Redesigning a nanobody against the RGS domain of roco10

The starting design was a 115-residue nanobody with no well-defined position on its target, the RGS domain of the probable inactive serine/threonine-protein kinase roco10 from Dictyostelium discoideum. Every structure and outcome described here came from computational prediction of the interface, and none was measured.

Target sequence: MVVLNNKQSTTYKAFYTHMQSEFNEENLMFYEAIKTFKSLPNQTPDDREIIKIQSKKIYQVFIGENAPKEINLPFLLKKELKNKIDFPDGPSVTVFNDTLTFVISSIEDSFHRFKFTVPTTNKNG

Starting nanobody: QLQLVESGGGLVQAGGSMRLSCAASRNISNLIMGWHRQAPGKQRELVAKIHRIYPSYADSVKGRFTISRDNTKNTVYLQMNSLKVEDTAVYYCAARDKSINTRYWGQGTQVTVSS

Backbone model:
């Protein structure tokens, strides 16, 4: 989704407000968190340890039992993700890719509704 | 089916305080509960929400408003302190059931802050 490429745009901010009206802004927060997570360096053992720690934090915040910013995921996705994160060697930076695909689909549904709540993209006509 | 009924609105002086209540027709413990407001000529905006024990606030109200819930009474509260004229709006209670992706709205209660 092109709108997600620029967090500073007026369209992004309006879409975020729309997501808040649906109580769905956690999906955007998750998307942004994964974008940052996937950019983590992965060259050294210290890098691998950081990836492990950050993956557990993301899981705790968005996915796990009593997550404060819980996103809506099928139980099987949660379970598979938990198993990969808890591997002794830790996960890769791609560990959230399947979850991200699911969340992007939800964000796209919200964006479709958002388009119908505003006049054409040229609002100032 | 969920019915939400707001109460506690009215007229208040700037700098004053007011507490809104939202009574739900059934158990709310698994719902995201929240408050939105709509000033004349403006879009409805999120003021505060609470998911389980975790509140979240719009920047314009942080430090002044507090959301809370009493699941045993199926009630959500919004404590509004240090009220400003720009807080004048109709305040709506809202709920979301993420499991069925359904939203519920109350009818609204007017809050008017006079200078």
């Amino acid at each position: 989704m092109v709108v997600l490429n620029n967090k500073q745009s007026t369209t992004y901010k309006a879409f975020y407000t729309h997501m808040q009206s649906e109580f769905n802004e956690e999906n955007l927060m998750f998307y942004e968190a994964i974008k940052t997570f996937k950019s983590l360096p992965n060259q050294t053992p210290d890098d691998r340890e950081i990836i492990k720690i950050q993956s557990k934090k993301i899981y705790q915040v968005f996915i796990g039992e009593n997550a404060p910013k819980e996103i809506n995921l099928p139980f099987l996705l949660k379970k598979e993700l938990k198993n990969k994160i808890d591997f002794p060697d830790g996960p890769s930076v791609t560990v959230f890719n399947d979850t991200l695909t699911f969340v992007i689909s939800s964000i796209e549904d919200s964006f479709h509704r958002f388009k119908f709540t505003v006049p054409t993209t040229n609002k100032n006509g | 089916q969920l019915q939400l009924v707001e109460s506690g609105g009215g007229l208040v002086q700037a700098g004053g305080s007011m507490r809104l209540s939202c009574a739900a027709s059934r158990n709310i413990s698994n719902l995201i509960m929240g408050w939105h407001r709509q000033a004349p000529g403006k879009q409805r905006e999120l003021v505060a929400k609470i998911h389980r024990i975790y509140p979240s606030y719009a920047d314009s109200v942080k430090g002044r408003f507090t959301i809370s819930r009493d699941n045993t009474k199926n009630t959500v509260y919004l404590q509004m302190n240090s009220l400003k004229v720009e807080d004048t709006a109709v305040y709506y209670c809202a709920a979301r059931d993420k499991s069925i992706n359904t939203r519920y709205w109350g009818q609204g209660t007017q809050v008017t802050v006079s200078s």

Residues are numbered sequentially along each chain, without an antibody numbering scheme. Each variant was made from the best design so far, called the parent, and compared with it. Substitutions were carried forward only when they improved on the parent.

The first substitution, K49I, replaced a charged CDR2 lysine, which had no reliable contacts, with a branched hydrocarbon. It was flagged as probably binding more loosely than the parent. The nanobody still had no settled position, so contacts could not explain the loss.

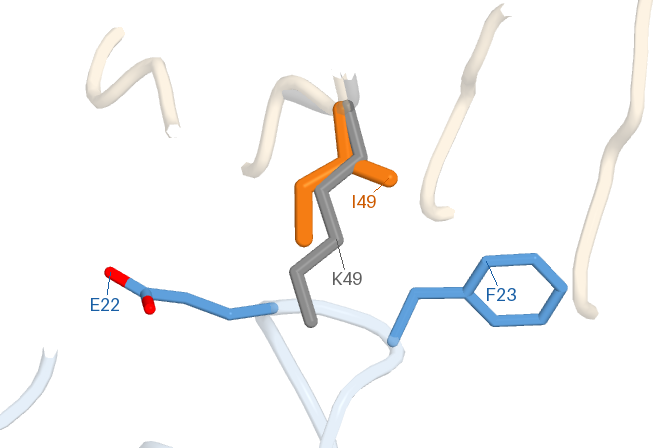
K49I near target Glu22 and Phe23, with the old binder laid onto the new pose, the old side chain gray, the new one orange and target residues blue. In every panel, a dashed line is a polar contact in that particular model; a bond that most other predictions lack is treated as absent in the text.

G34V added a side chain at Gly34 in CDR1, likewise without defined partners. The computed verdict was a loss. The placement remained uncertain, leaving the cause open.

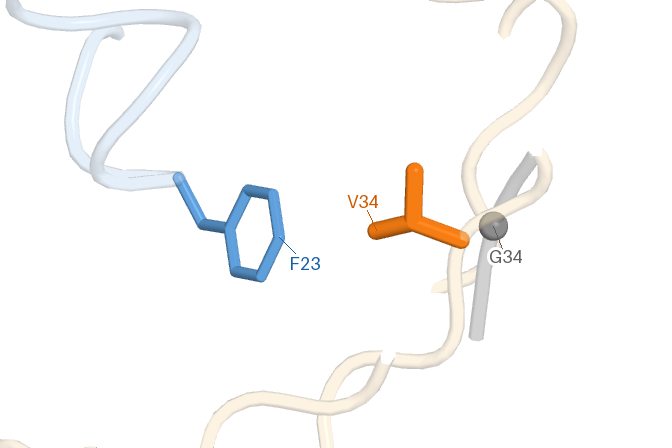
G34V beside target Phe23.

H51N put a small amide in place of CDR2 His51, whose contacts were also undefined. The variant was expected to bind about as well as the parent. Asn51 hydrogen-bonded to the backbone of target Ala67, but that bond apparently brought no net benefit.

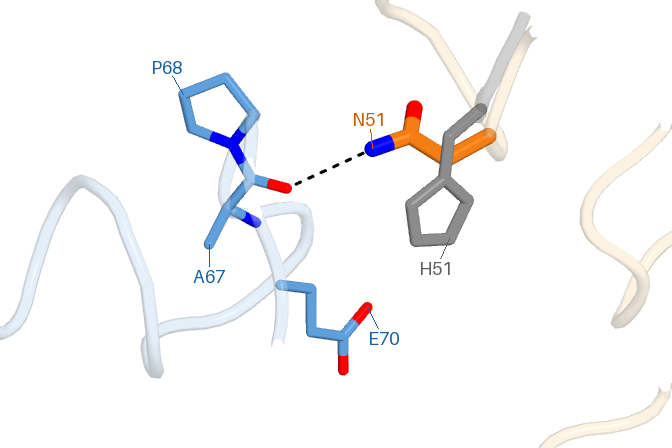
H51N with target Ala67, Pro68 and Glu70.

Y54F/R103F removed a hydroxyl in CDR2 and a positive charge in CDR3, where neither old residue had an assignable partner. Binding was predicted to be tighter, and this variant became the parent. The nanobody now had a defined seat, with Phe54 against target Pro68 and Phe103 against target Glu22 and Phe23. Aromatic rings pack well on proline and on each other, so the pair may have provided two nonpolar footholds, though neither substitution could be credited alone.

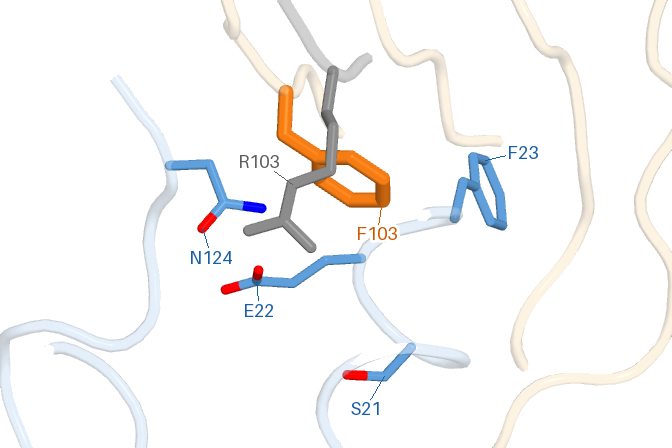
R103F with target Ser21, Glu22, Phe23 and Asn124.

M33E/F103Q changed CDR1 Met33, which grazed target Phe23, and Phe103, which lay on target Glu22 and Phe23. The modelled verdict was neutral. Glu33 remained peripheral, while Gln103 kept the packing and hydrogen-bonded to the backbone of target Ser21. Two other hydrogen bonds disappeared, perhaps cancelling the addition: binder His36 to that same backbone, and binder Lys98 to the backbone of target Glu70.

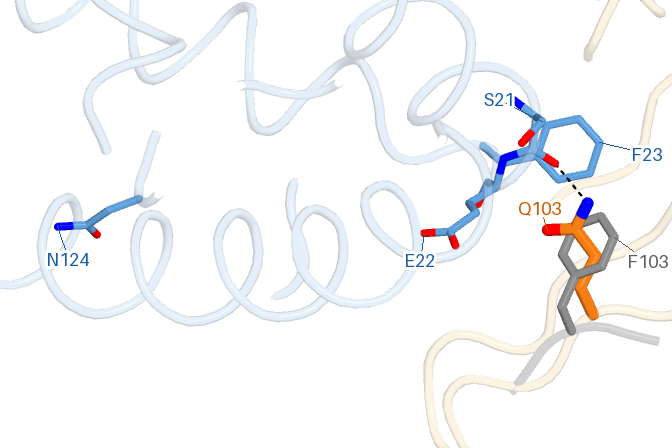
F103Q with target Ser21, Glu22, Phe23 and Asn124.

H51Y/F103Q paired the same glutamine with a larger ring at His51, which rested on target Glu70. Predicted binding roughly matched the parent's. Tyr51 kept that contact and added a hydrogen bond to Glu70, and Gln103 behaved as before. Binder His36 again lost its bond, and binder Lys98 left target Asn72. In both variants, Gln103 seemed merely to take over the Ser21 bond from His36.

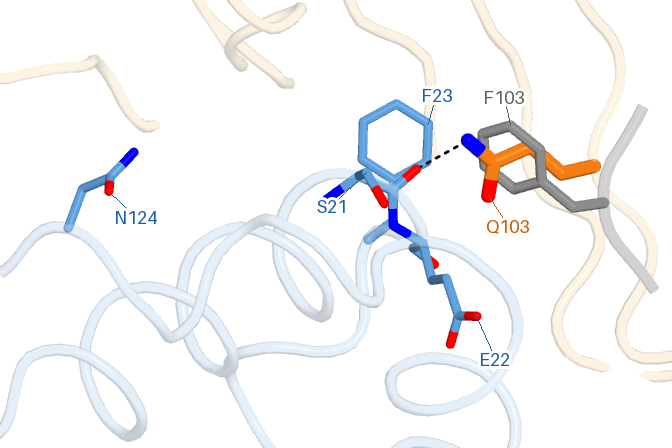
F103Q in the H51Y/F103Q variant, with target Ser21, Glu22, Phe23 and Asn124.

H51L replaced that same histidine, still lying against target Glu70, with an aliphatic side chain. It was flagged as a probable tighter binder in the prediction and was carried forward. Leu51 packed against target Glu26 instead. Glutamate has a hydrocarbon stem beneath its charge, and fitting against it may have mattered more here than the hydrogen bonds that asparagine and tyrosine had offered.

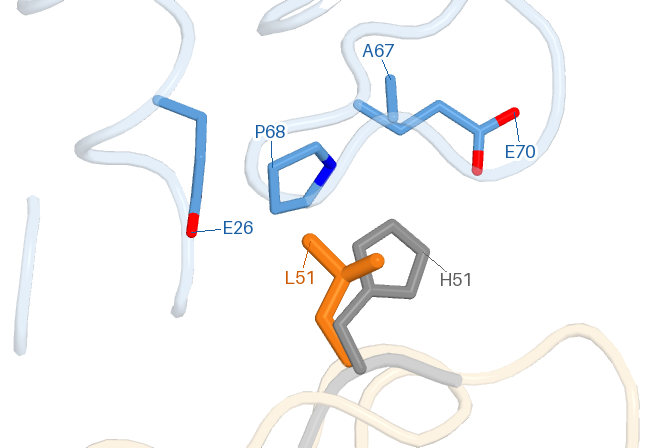
H51L with target Glu26, Ala67, Pro68 and Glu70.

N101R put a long, positive side chain at CDR3 Asn101, which hydrogen-bonded to target Asp109. The computed verdict was neutral, and asparagine stayed. Arg101 lay against target Ser106 and formed no salt bridge with Asp109, apparently trading one modest contact for another.

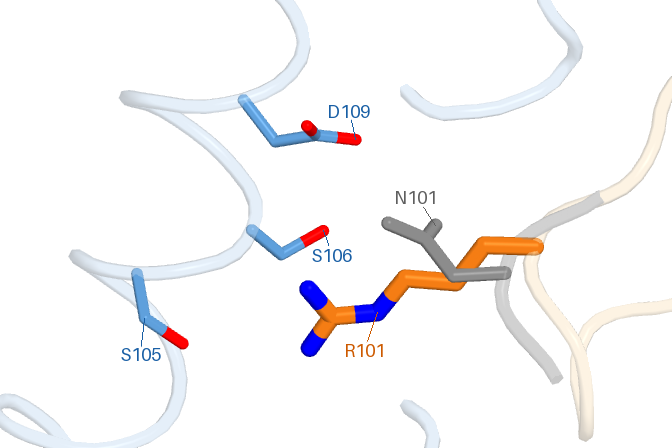
N101R with target Ser105, Ser106 and Asp109.

R52H shortened CDR2 Arg52, which packed against and hydrogen-bonded to target Asn66 and formed a salt bridge with target Glu70. The variant was expected to bind more tightly and became the parent. His52 packed against both residues and hydrogen-bonded to Glu70, while binder Phe54 lost a contact with Asn66. A compact ring may have suited this loop better than a flexible arginine, since exposed salt bridges often contribute little.

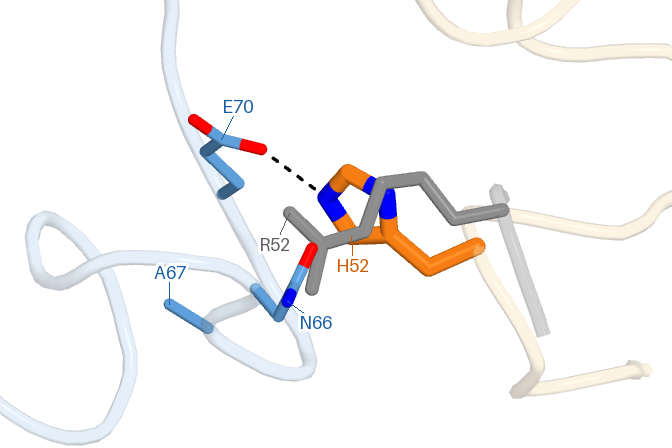
R52H with target Asn66, Ala67 and Glu70.

F54W enlarged the ring of Phe54, which sat on target Pro68. In modelled affinity it was probably indistinguishable from the parent. Trp54 kept the proline contact and added a hydrogen bond to the backbone of target Asn66, suggesting that phenylalanine already supplied most of what this position could give.

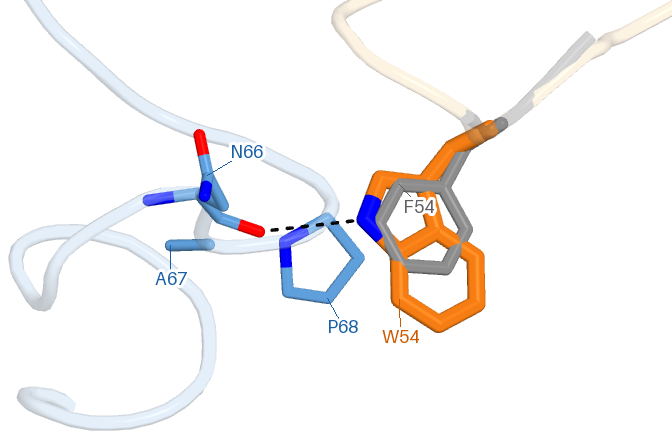
F54W with target Asn66, Ala67 and Pro68.

R96H/N101T altered two CDR3 residues. Arg96 hydrogen-bonded to the backbone of target Glu22 and lay along Phe23 and Asn24, close to the like charge of target Arg113, while Asn101 bonded to target Asp109. The predicted verdict was a large loss. The nanobody no longer had a dependable placement. Position 101 had tolerated arginine, making the removal of Arg96 the likelier cause, although this variant did not isolate it.

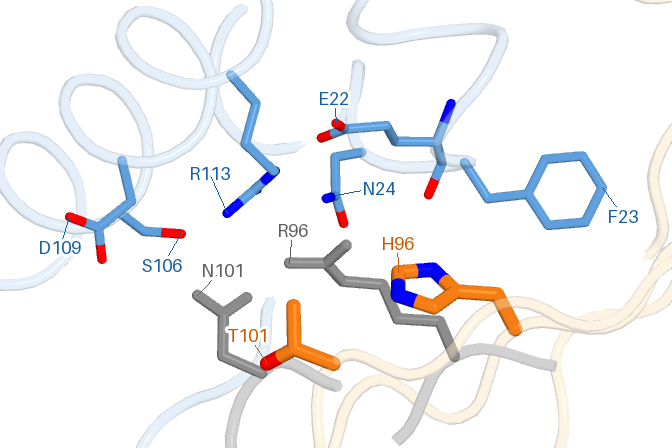
R96H/N101T with target Glu22, Phe23, Asn24, Ser106, Asp109 and Arg113.

K98G removed the side chain of CDR3 Lys98, which hydrogen-bonded to the backbone of target Glu70 and leaned on Asn72. The variant was expected to bind less tightly than the parent. Gly98 only brushed target Asn72 and Phe102, and the nanobody shifted. Its Leu46 left target Gln20 and its Leu51 moved from Glu26 to Glu70, while its Asn30 gained a backbone hydrogen bond to Asn72 and its Phe54 regained Asn66. The lysine had probably helped hold the binder in register.

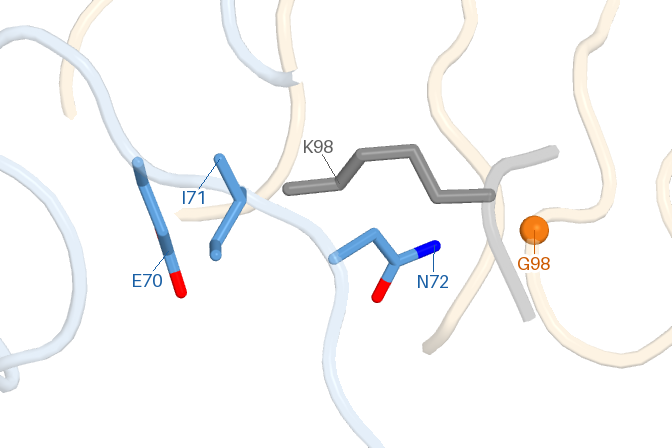
K98G with target Glu70, Ile71 and Asn72.

H52Y enlarged His52, which packed against target Asn66 and Glu70 and hydrogen-bonded to the latter. The prediction flagged it as probably looser than the parent. Tyr52 made the same contacts, so these did not explain the loss. Binder Leu51 again slipped from target Glu26 to Glu70, hinting that the larger ring disturbed its neighbour.

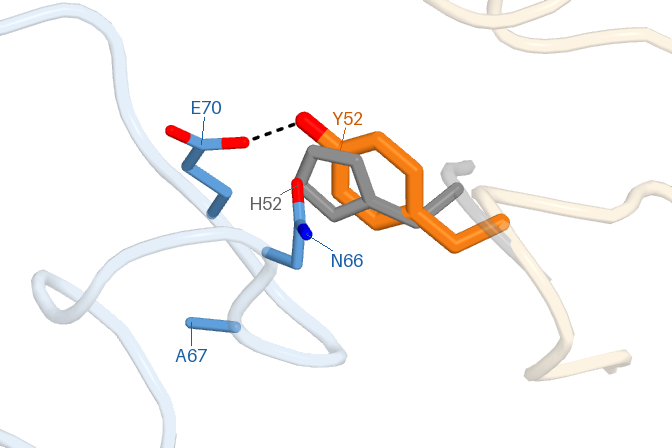
H52Y with target Asn66, Ala67 and Glu70.

H52Y/K98G combined those substitutions, changing two residues that hydrogen-bonded to target Glu70. The computed verdict was a large loss. Tyr52 preserved the histidine's contacts, Gly98 scarcely reached target Asn72, and Leu51 once more traded Glu26 for Glu70. Each substitution had been unfavourable alone, and their costs appeared to accumulate.

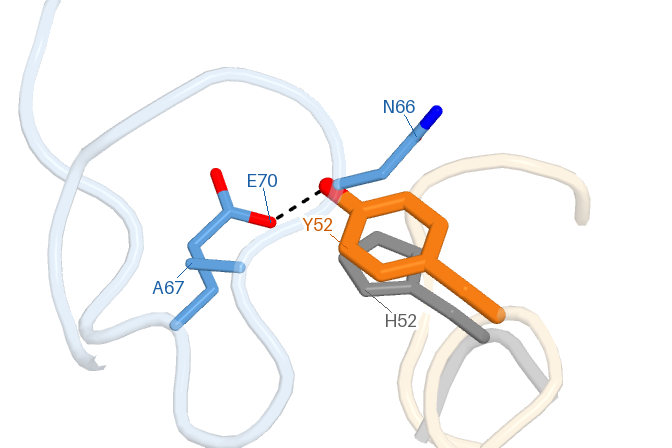
H52Y in the H52Y/K98G variant, with target Asn66, Ala67 and Glu70.

S56E/K98Q placed an acid at CDR2 Ser56, which had no consistent target contact, and an amide at Lys98, which held the target's Glu70 backbone and touched Asn72. The variant was expected to bind more tightly and became the parent. Glu56 formed a salt bridge with target Lys69, despite lying near the acidic Glu25 and Glu26. Gln98 kept the backbone bond without the Asn72 packing, and binder Leu46 left target Gln20. The new charge pair plausibly helped while glutamine preserved what glycine could not, but their contributions were not separated.

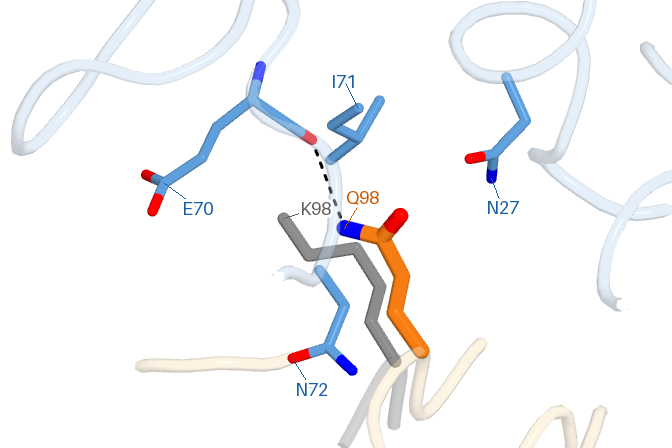
K98Q with target Asn27, Glu70, Ile71 and Asn72.

A94W/R96E added bulk at CDR3 Ala94, which touched target Phe23, and reversed the charge of Arg96, which engaged target Glu22, Phe23 and Asn24. Binding was predicted to be far looser than the parent's. No reliable placement remained, even though a glutamate might have paired with target Arg113. Crowding of Phe23, loss of the arginine's contacts, or both could have been responsible.

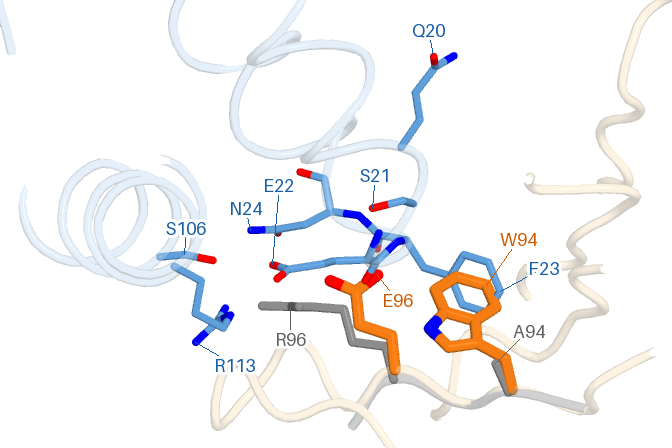
A94W/R96E laid onto the parent's pose, with target Gln20, Ser21, Glu22, Phe23, Asn24, Ser106 and Arg113.

G34W/S99K enlarged two residues with only glancing contacts, Gly34 with target Phe23 and CDR3 Ser99 with target Asn72. The modelled verdict was a large loss. The nanobody again had no settled position. Since valine at position 34 had also been unfavourable, there may have been little room for a side chain there, though Lys99 could have contributed.

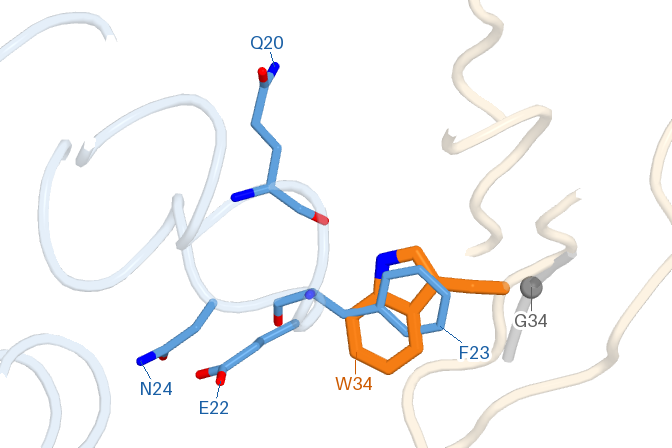
G34W laid onto the parent's pose, with target Gln20, Glu22, Phe23 and Asn24.

The best design overall carried H51L/R52H/Y54F/S56E/K98Q/R103F. It was predicted to bind far better than the starting nanobody, through a confidently modelled interface.

Final nanobody: QLQLVESGGGLVQAGGSMRLSCAASRNISNLIMGWHRQAPGKQRELVAKILHIFPEYADSVKGRFTISRDNTKNTVYLQMNSLKVEDTAVYYCAARDQSINTFYWGQGTQVTVSS

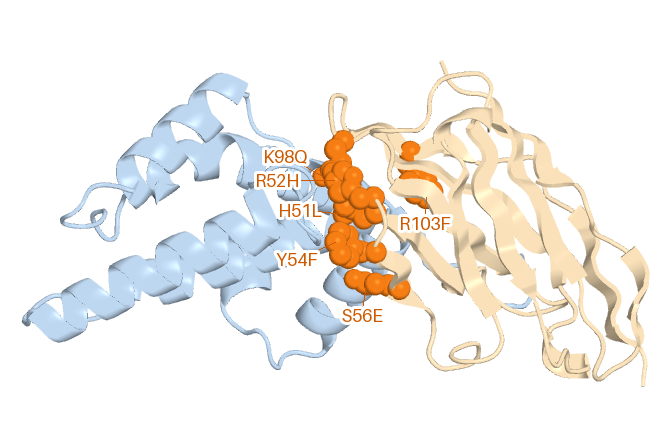
The final complex, with the target pale blue, the binder pale orange and side chains that differ from the start as orange spheres.

The predictions favoured a binder that surrounded target Phe23, here with Ile32, Lys49, Ala94, Arg96, Phe103 and the framework residues His36 and Leu46. Polar contacts edged that cluster: binder His36 and Arg96 bonded to the backbone of target Ser21 and Glu22, respectively, and binder Lys49 formed salt bridges with target Glu25 and Glu26.

Along the target loop from Asn66 to Asn72, they favoured leucine at binder position 51, packed between target Glu26 and Lys69, a compact histidine at 52 against Asn66 and Glu70, and an aromatic ring at 54 on Pro68. An acid at 56 facing Lys69 was favoured together with a glutamine at 98 that reached the Glu70 backbone. Positions 101 and 103 tolerated some variation. The changes to avoid were isoleucine at 49, tyrosine at 52, glycine at 98 and added bulk at 34, along with bulk at 94 or replacement of Arg96, although those two were tested only in pairs. Extra hydrogen bonds alone did not reliably improve predicted binding.